Designing a minibinder against an FAD-binding domain-containing protein

A surface that mixes leucines with arginines poses a chemical problem: the leucines favor being shielded from water, while the arginines need water or polar partners around their charged tips. This site, on an FAD-binding domain-containing protein from Actinomycetes, presents that mixture to a helical minibinder of 78 residues. All structures and binding outcomes here are computed from models of the interface rather than measured.

Target sequence, possibly one domain of the protein: MTATLVVGAGIAGCAVARVLRRRGLDVTIVERRLEPPRSGTALNLPGNAVRALRSLGIDAGPHLSAFPIRRREYRSATDRLLFSVDEAGFWSGVAESWCVSHAELGAELARGLDVRFGTRVLGIDDGAGDGPSTVTFEDGTRRSYDLVVGADGIRSVVRGIVSPAVPAPSVMTPGSWRLVTADPGVEHWTAWTGRRGTFLLIPMGGGRAYGYASTSRGEPVDTDPEWLRRTFGGFPRPVRETVGAVLAGDGRLHHAPVEELRTDRWHRGGVVVVGDAAHATGPVWAQGAAMALEDAVVLGETMALPGTTAEKLDRWERRRRPRVEHVQAATDRMSRIAALPDRLLRLTTPLAGPRSYRAAYRPLRATP

Starting binder: DEELFRRLRDAFRDEMGDDFGDEEDDFLRDAVRLILRFIRNTDADDEDADRRFKREFEDRFRRFRNNPIYKHLMDVFF

The two are predicted to dock like this:
């Protein structure tokens, strides 16, 4: 039985712990926070993410309310429809896309796991990739593991063992706003894009909607939430009403930078990084959680094969890297497009948009 | 559509200033014509057609590959 440590109890960590326990590994999962985070935000889960959840044994139900995303509308800041996507048709045969509460999904992934909260990893000695790793915890305890999985996010400590010389994550934009508030009456996933920013609204059901707001060109995003009013005050009524409601204290509002990470290695010996610890990317294709969930699904498959732990992790990285790099390349392309003059974007987006959507998502229909 | 070309030409001329000359005008006209013909005659779900069109576009306009117009059209359409 492979002694396994999972570092971090977010989406990636819980998904990995769940799948590896199911494969008969001896899994310990630790989280430096004293209790689960109380996130008030939501997640857009495209069809490949939902397929990965279902393969982990998680589906919509009493403990996970899932609002189907059947159509996307891409609109200008003046509410002109630029193009739309039949999302239900596109993901047919794969899985329905969802909007879900972040907290509900986290709780479902953690169900049945004994997460050791308040437990911080200080160091890992992997013996230069030869044999078990020795992990030192903040309380001075030392333990050996055959497999160490870093699911400890973009500030990963575990990544320091795997890629010690690789630069820190790069900042795509210094800020973004996520929110959940009263639904202003949007029926579908709707993005409005203007010169200064993009505002996304997704209905969640139950009279609530999930919103995401950021700049279009990497301009500073003030940590003062009045930035939302200054940036989106000229946008269509659903956006103005959402901004007004959240600034009046209705709902939850969260500010964070948008960062990305590219490294030359995701494993060394018996130490591996997954999710944002390996490959954080911007949110334009809503693939962060998807790639983390797929990492877990594939890790369960490769750990069931014969070979040394290092050989299994090498197979895992060889399967995962092309798919993640596709998402990162598709994200890069959208960053370059966003830098184009607004008049060029308005003229070309109705023609190019549907193909751009398909180019980003079509490869992800295939099983990871 | 001649109106789309004219509007794109005006937008690129505004962005590029003196760097937009007769070669850029001719290139843009040809590129827009080819893109519109492809979009009108090809199913958006046909990945093989997309790859063939991208290759055709790259081959036909190779001498412009460092031109800002080429880079913008590649980012937007390919």
């Amino acid at each position: 039985m492979t002694a396994t440590l999972v570092v971090g109890a977010g989406i990636a960590g819980c998904a990995v712990a769940r799948v590896l326990r199911r494969r008969g590994l001896d899994v310990t999962i630790v989280e430096r926070r004293l209790e689960p985070p109380r996130s008030g935000t939501a997640l857009n889960l495209p069809g490949n993410a939902v397929r990965a959840l279902r393969s982990l044994g998680i589906d919509a139900g009493p403990h996970l309310s899932a609002f189907p995303i059947r159509r996307r509308e891409y609109r200008s800041a003046t509410d002109r429809l630029l193009f739309s996507v039949d999302e239900a048709g596109f993901w047919s045969g794969v899985a329905e896309s969802w909007c879900v509460s972040h907290a509900e999904l986290g709780a479902e992934l953690a169900r049945g796991l004994d997460v050791r909260f308040g437990t911080r990893v200080l160091g890992i000695d992997d013996g230069a990739g030869d044999g078990p790793s020795t992990v030192t915890f903040e309380d001075g305890t030392r333990r050996s593991y055959d497999l160490v999985v870093g699911a400890d996010g973009i500030r990963s400590v575990v990544r320091g063992i795997v890629s010690p010389a690789v630069p820190a994550p790069s900042v795509m934009t210094p800020g973004s706003w996520r929110l959940v508030t009263a639904d202003p009456g949007v029926e579908h996933w709707t993005a409005w894009t203007g010169r200064r920013g993009t505002f996304l609204l997704i209905p969640m059901g139950g009279g609530r909607a999930y919103g995401y707001a950021s700049t279009s060109r990497g301009e500073p995003v003030d940590t003062d939430p009045e930035w939302l009013r200054r940036t989106f005050g000229g946008f269509p009524r659903p956006v103005r009403e959402t901004v007004g409601a959240v600034l009046a204290g209705d709902g939850r509002l969260h500010h964070a930078p948008v960062e990305e990470l590219r490294t030359d290695r995701w494993h060394r010996g018996g130490v591996v990084v997954v999710g944002d610890a390996a490959h954080a990317t911007g949110p334009v294709w809503a693939q962060g959680a998807a790639m983390a969930l797929e990492d877990a699904v594939v890790l369960g498959e490769t750990m069931a094969l014969p070979g040394t732990t290092a050989e299994k992790l090498d197979r895992w990285e060889r399967r995962r890297r092309p798919r993640v790099e596709h998402v990162q390349a598709a994200t890069d392309r959208m960053s370059r497009i966003a830098a184009l003059p607004d008049r060029l974007l308005r003229l070309t987006t109705p023609l190019a948009g549907p193909r751009s959507y398909r180019a980003a998502y079509r490869p992800l229909r295939a099983t990871p | 559509d001649e109106e789309l070309f004219r509007r794109l030409r005006d937008a690129f001329r505004d962005e590029m200033g003196d760097d937009f000359g007769d070669e850029e005008d001719d290139f843009l006209r040809d590129a827009v014509r080819l893109i519109l013909r492809f979009i009108r005659n090809t199913d958006a779900d046909d990945e093989d057609a997309d790859r063939r069109f991208k290759r055709e576009f790259e081959d036909r306009f190779r001498r412009f590959r460092n031109n800002p117009i080429y880079k913008h059209l590649m980012d937007v359409f390919f």

Residues numbered up to 78 belong to the binder, and those in the 300s to the target. Each variant is made from the baseline, meaning the best design so far, and compared with it.

Problem. R7, in the binder's first helix, rests against target L347. What follows from R7->Q, which removes the charge?

Solution. Predicted affinity is about the same, and the baseline keeps R7. Glutamine also lies against L347, suggesting that a flexible, unbranched stem can make this contact without a positive charge.

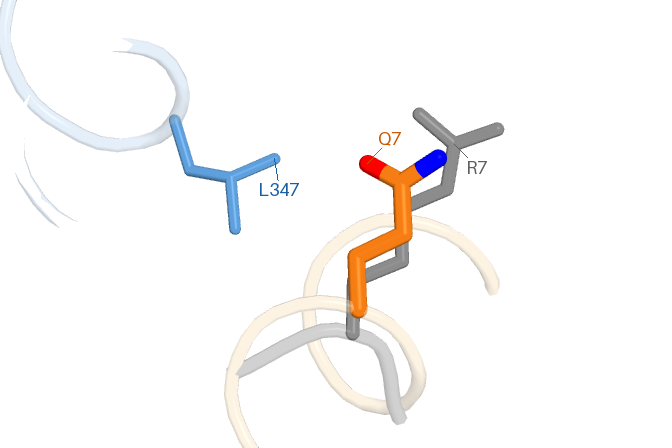
R7->Q beside target L347, with the old side chain gray, the new one orange and target residues blue. Each close-up shows one of several predicted models, with close polar atoms joined by dashes; the description keeps to bonds found in a majority of the models.

Problem. F78, the binder's C-terminal residue, only grazes target R333. How does F78->D fare, with an acid in place of the ring?

Solution. The variant is predicted to bind far worse and is dropped. Its placement on the target is too uncertain to read contacts from. The marginal R333 contact does not explain such a loss; perhaps the large nonpolar ring supports the binder's own fold.

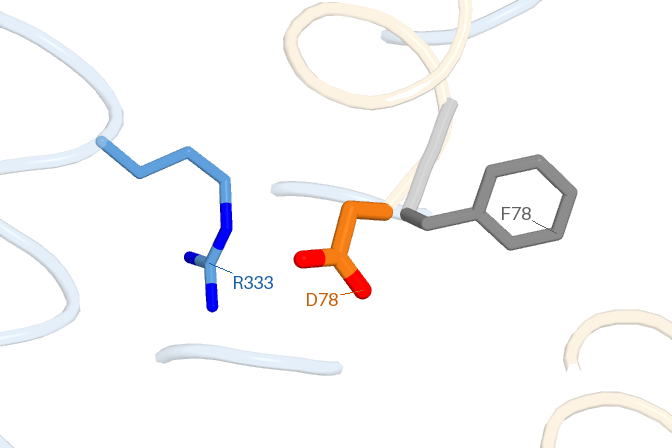
F78->D, shown with target R333.

Problem. Binder E15, in the first helix, leans on P341 in a target loop. What does the shorter, neutral side chain of E15->N do?

Solution. Predicted affinity decreases, so E15 stays. Asparagine still meets P341, which leaves the cause unclear. Glutamate's reach may matter, or its negative charge near an arginine-rich surface.

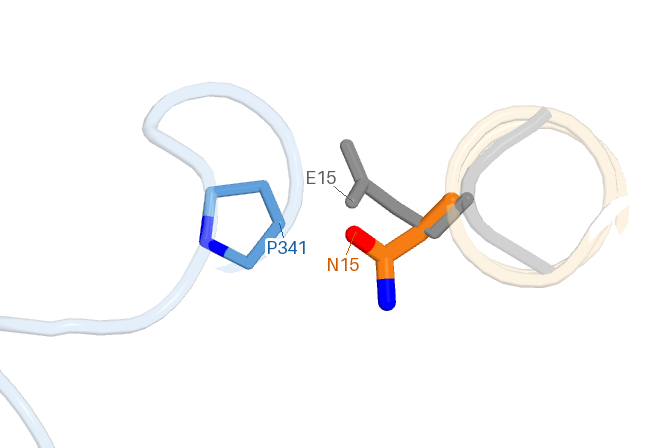
E15->N, shown with target P341.

Problem. A44 sits in a binder loop, against target R355. How does adding a carboxylate through A44->D affect the ranking?

Solution. The variant ranks about level with the baseline and is not kept. Aspartate engages R358 instead, through packing, a salt bridge and a backbone hydrogen bond. Binder D45 already pairs with that arginine, so another acid may add little.

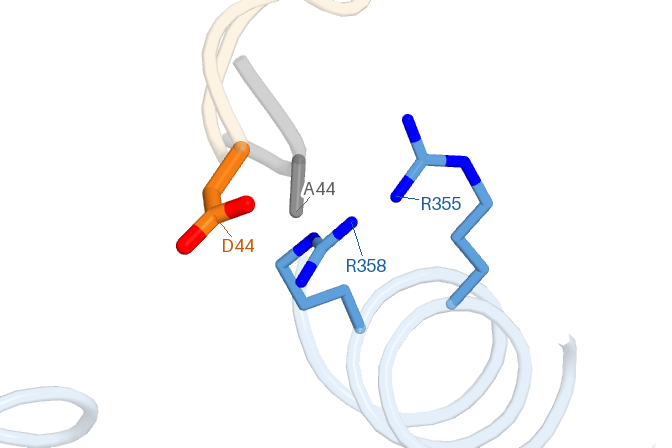
A44->D, with target R355 and R358.

Problem. E47, in the binder's third helix, lies against target R362 and forms a salt bridge with it. What happens when E47->K reverses the charge?

Solution. Little changes in predicted affinity, and E47 remains. Lysine makes no lasting contact with the target, so the original salt bridge appears dispensable. An ion pair can yield little when water solvates the separate charges nearly as well.

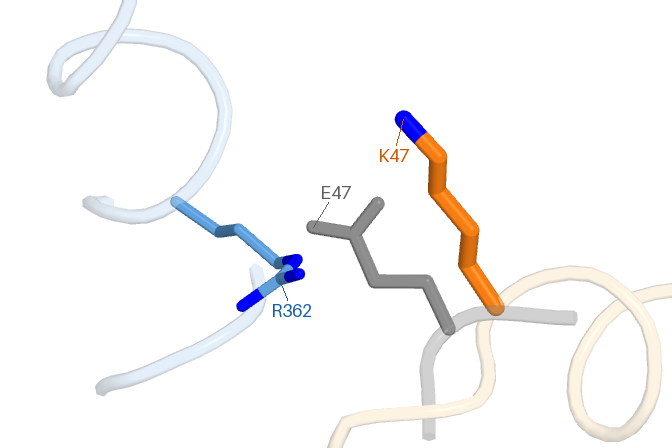
E47->K, shown with target R362.

Problem. Binder R7 touches target L347 with a long, flexible side chain. How does the compact, nonpolar replacement R7->V compare?

Solution. This edit is expected to reduce affinity and is left behind. Valine contacts R343 and L347, but its binder neighbors shift: L8 trades L347 for L344, A11 loses R343, and F12 loses L344. Branching next to the backbone, which suits helices poorly, may disturb how this helix sits.

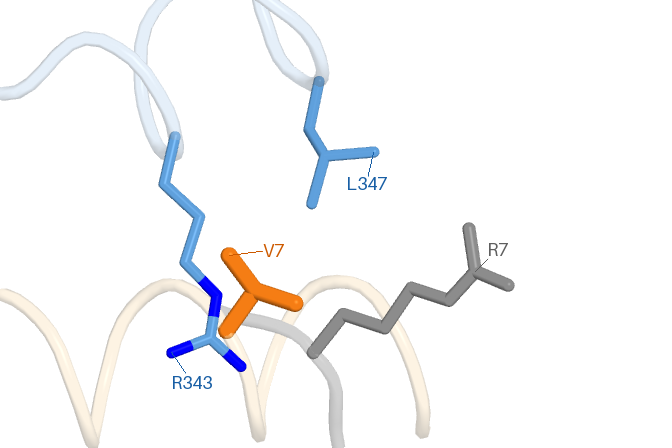
R7->V, with target R343 and L347.

Problem. I39, in the binder's second helix, makes only glancing contact with target L351 and R355. What comes of I39->Y?

Solution. Predicted affinity increases, and Y39 enters the baseline. Tyrosine settles against both L351 and R355, while binder F38 gives up its R355 contact. The longer side chain probably spans a gap, offering a ring that suits both leucine and the flat face of arginine.

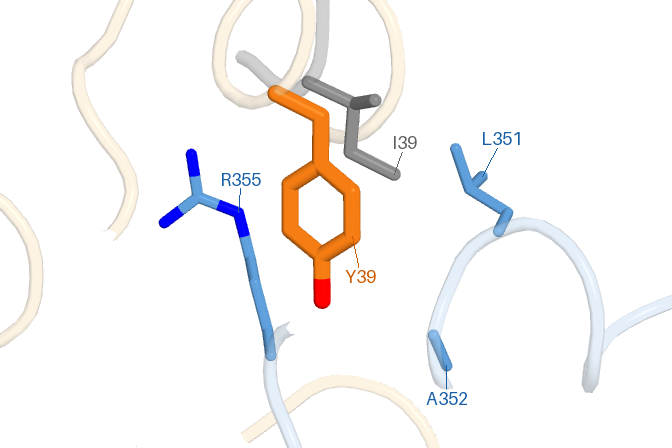
I39->Y, with target L351, A352 and R355.

Problem. Binder L8, in the first helix, makes a nonpolar contact with target L347. Does moving its branch point through L8->I matter?

Solution. The variant is predicted to bind about equally well, and L8 is retained. Isoleucine preserves the L347 contact, so either shape seems to supply enough hydrocarbon here.

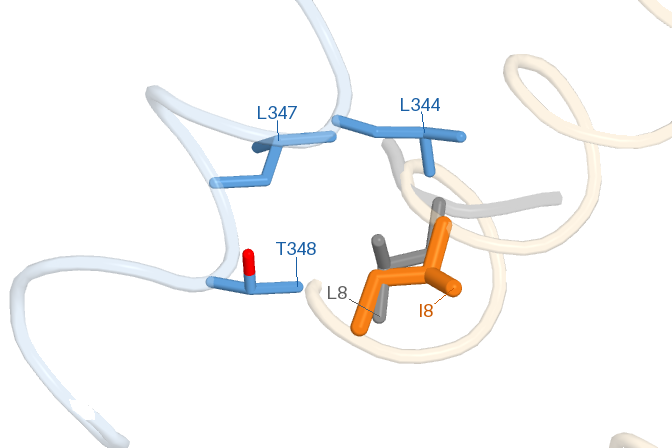
L8->I, with target L344, L347 and T348.

Problem. The binder's terminal F78 scarcely reaches target R333. What is the effect of F78->H, which offers a smaller, polar aromatic ring?

Solution. The variant ranks far lower, so F78 stays. Histidine finds no stable partner on the target. Elsewhere, binder L36 loses L351, while F38 regains R355 and T42 gains a hydrogen bond to it. These distant shifts, together with the aspartate result, suggest that phenylalanine's hydrophobic bulk helps organize the binder.

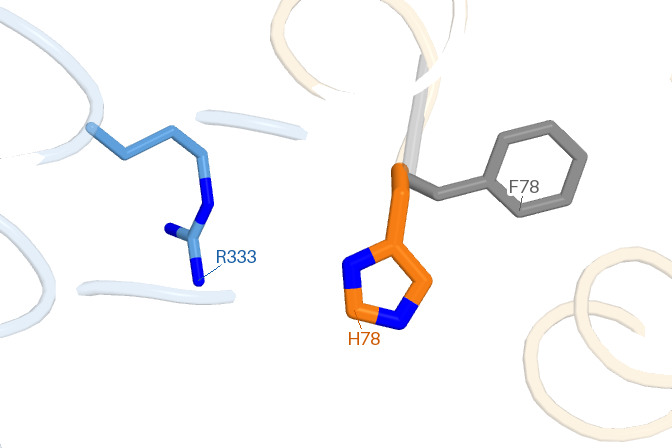
F78->H, shown with target R333.

Problem. L4, early in the binder's first helix, just brushes target L347 and L351. How does L4->F fare?

Solution. The edit is expected to enhance affinity, and F4 joins Y39 in the baseline. The ring packs against L351, although binder L8 loses its contact with L347. Phenylalanine likely covers nonpolar surface that leucine could hardly reach.

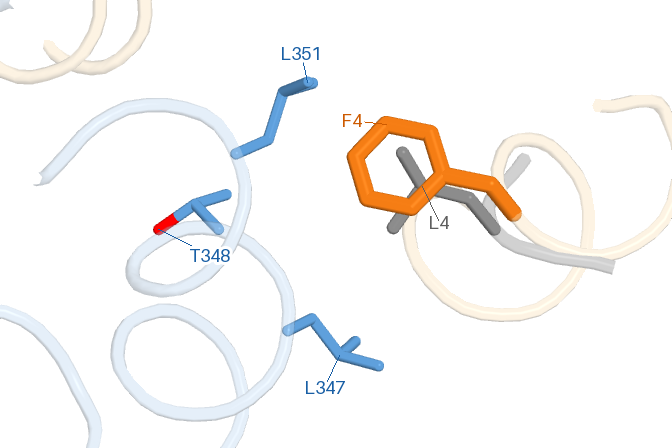
L4->F, with target L347, T348 and L351.

Problem. Binder E3, in the first helix, has no persistent contact with the target. What does shortening it through E3->D do?

Solution. Predicted affinity holds roughly steady, and the baseline is unchanged. Aspartate does not engage the target either, and with the charge preserved, the interface probably sees little difference.

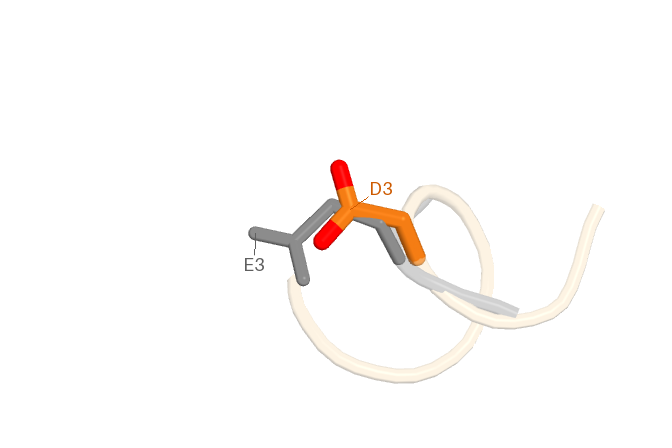
E3->D, with no target residue near enough to be drawn.

Problem. H72, in the binder's fourth helix, rests on the target loop residue L340. What results from H72->F?

Solution. The variant is predicted to bind better, and F72 is carried forward with F4 and Y39. Phenylalanine keeps L340 and extends to L344 and T348. Binder F4 and L8 also gain contact with T348, while V76 loses it. A nonpolar ring plausibly suits this leucine-lined patch better than histidine, whose nitrogens are costly to bury.

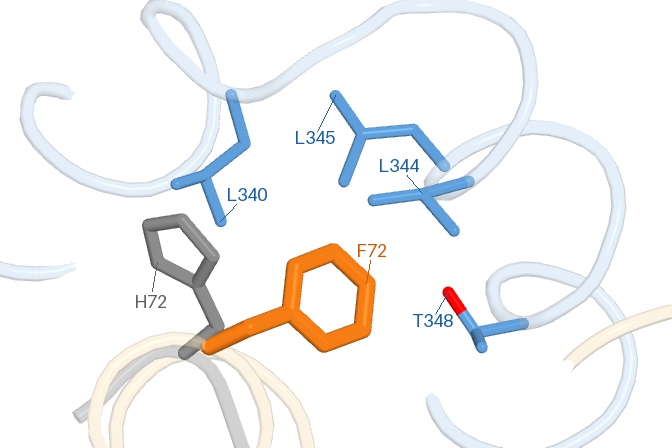
H72->F, with target L340, L344, L345 and T348.

Problem. Binder R7 still lies along target L347. How does an aromatic side chain, introduced by R7->Y, compare?

Solution. Predicted affinity decreases, and arginine is kept. Tyrosine touches the same leucine, so the contacts alone give no reason. With glutamine tolerated and valine disfavored, the position may prefer a slender, flexible chain with a polar tip.

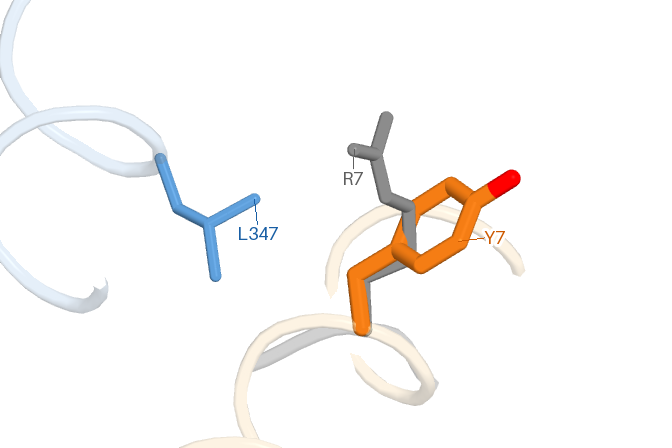
R7->Y, shown with target L347.

Problem. Binder E47 both packs and pairs its charge with target R362. What happens with the nonpolar edit E47->I?

Solution. The ranking hardly moves, so E47 stays. Isoleucine lies against R362 without a salt bridge. As with lysine, the result suggests that this position contributes little to predicted affinity.

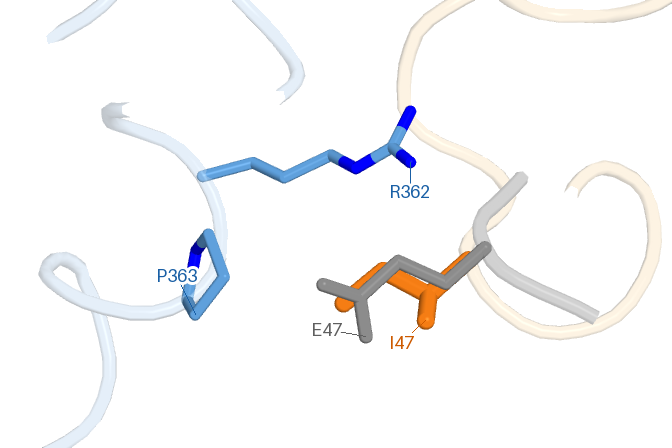
E47->I, with target R362 and P363.

Problem. D14, in the binder's first helix, forms a salt bridge with target R343. What does the bulky ring of D14->W bring?

Solution. No appreciable change in affinity is predicted, and the edit is not adopted. Tryptophan rests against R343, and binder E15 picks up contact with L344. The new packing may offset the lost ion pair, or neither may count for much.

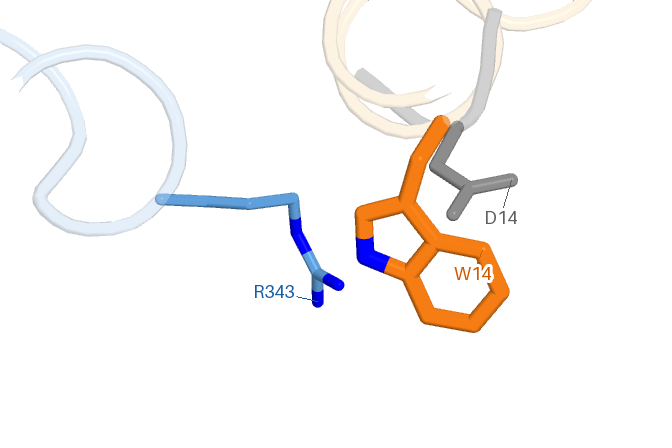
D14->W, shown with target R343.

The best design overall carries L4->F/I39->Y/H72->F. It ranks far higher than the starting binder, and its interface is modelled with confidence.

Final binder: DEEFFRRLRDAFRDEMGDDFGDEEDDFLRDAVRLILRFYRNTDADDEDADRRFKREFEDRFRRFRNNPIYKFLMDVFF

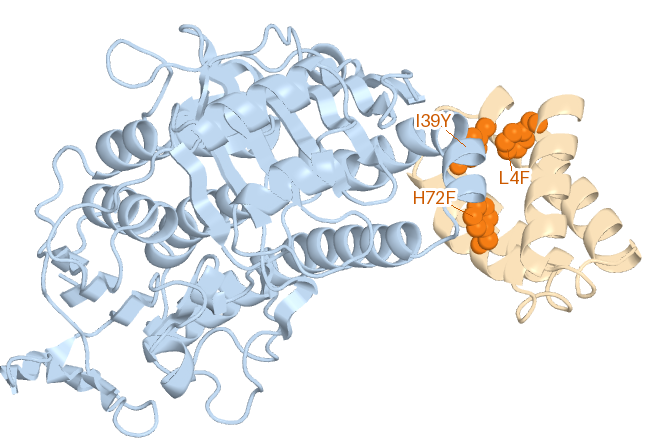
The final complex, with the target pale blue, the binder pale orange and the side chains from L4->F/I39->Y/H72->F as orange spheres.

The predictions favor a binder that covers the target's nonpolar stretch with well-placed aromatic rings: F4 against T348 and L351, Y39 against L351 and R355, and F72 across L340, L344 and T348. In the final model Y39 also makes a backbone hydrogen bond to R355. Binder L8, A11, F12, L36 and F77 fill out the nonpolar face, though of these only L8 is varied, and it tolerates isoleucine.

Around that face, binder D14, D45, E47, D50 and D75 pair with target arginines. The acids at 14 and 47 can each be replaced with little predicted effect, an extra one at 44 brings no clear gain, and the others are untested.

The predictions also favor keeping a flexible polar residue such as arginine or glutamine at binder position 7, glutamate over asparagine at 15, and phenylalanine at 78. They argue against valine or tyrosine at 7, and most strongly against aspartate or histidine at 78, even though that position hardly meets the target.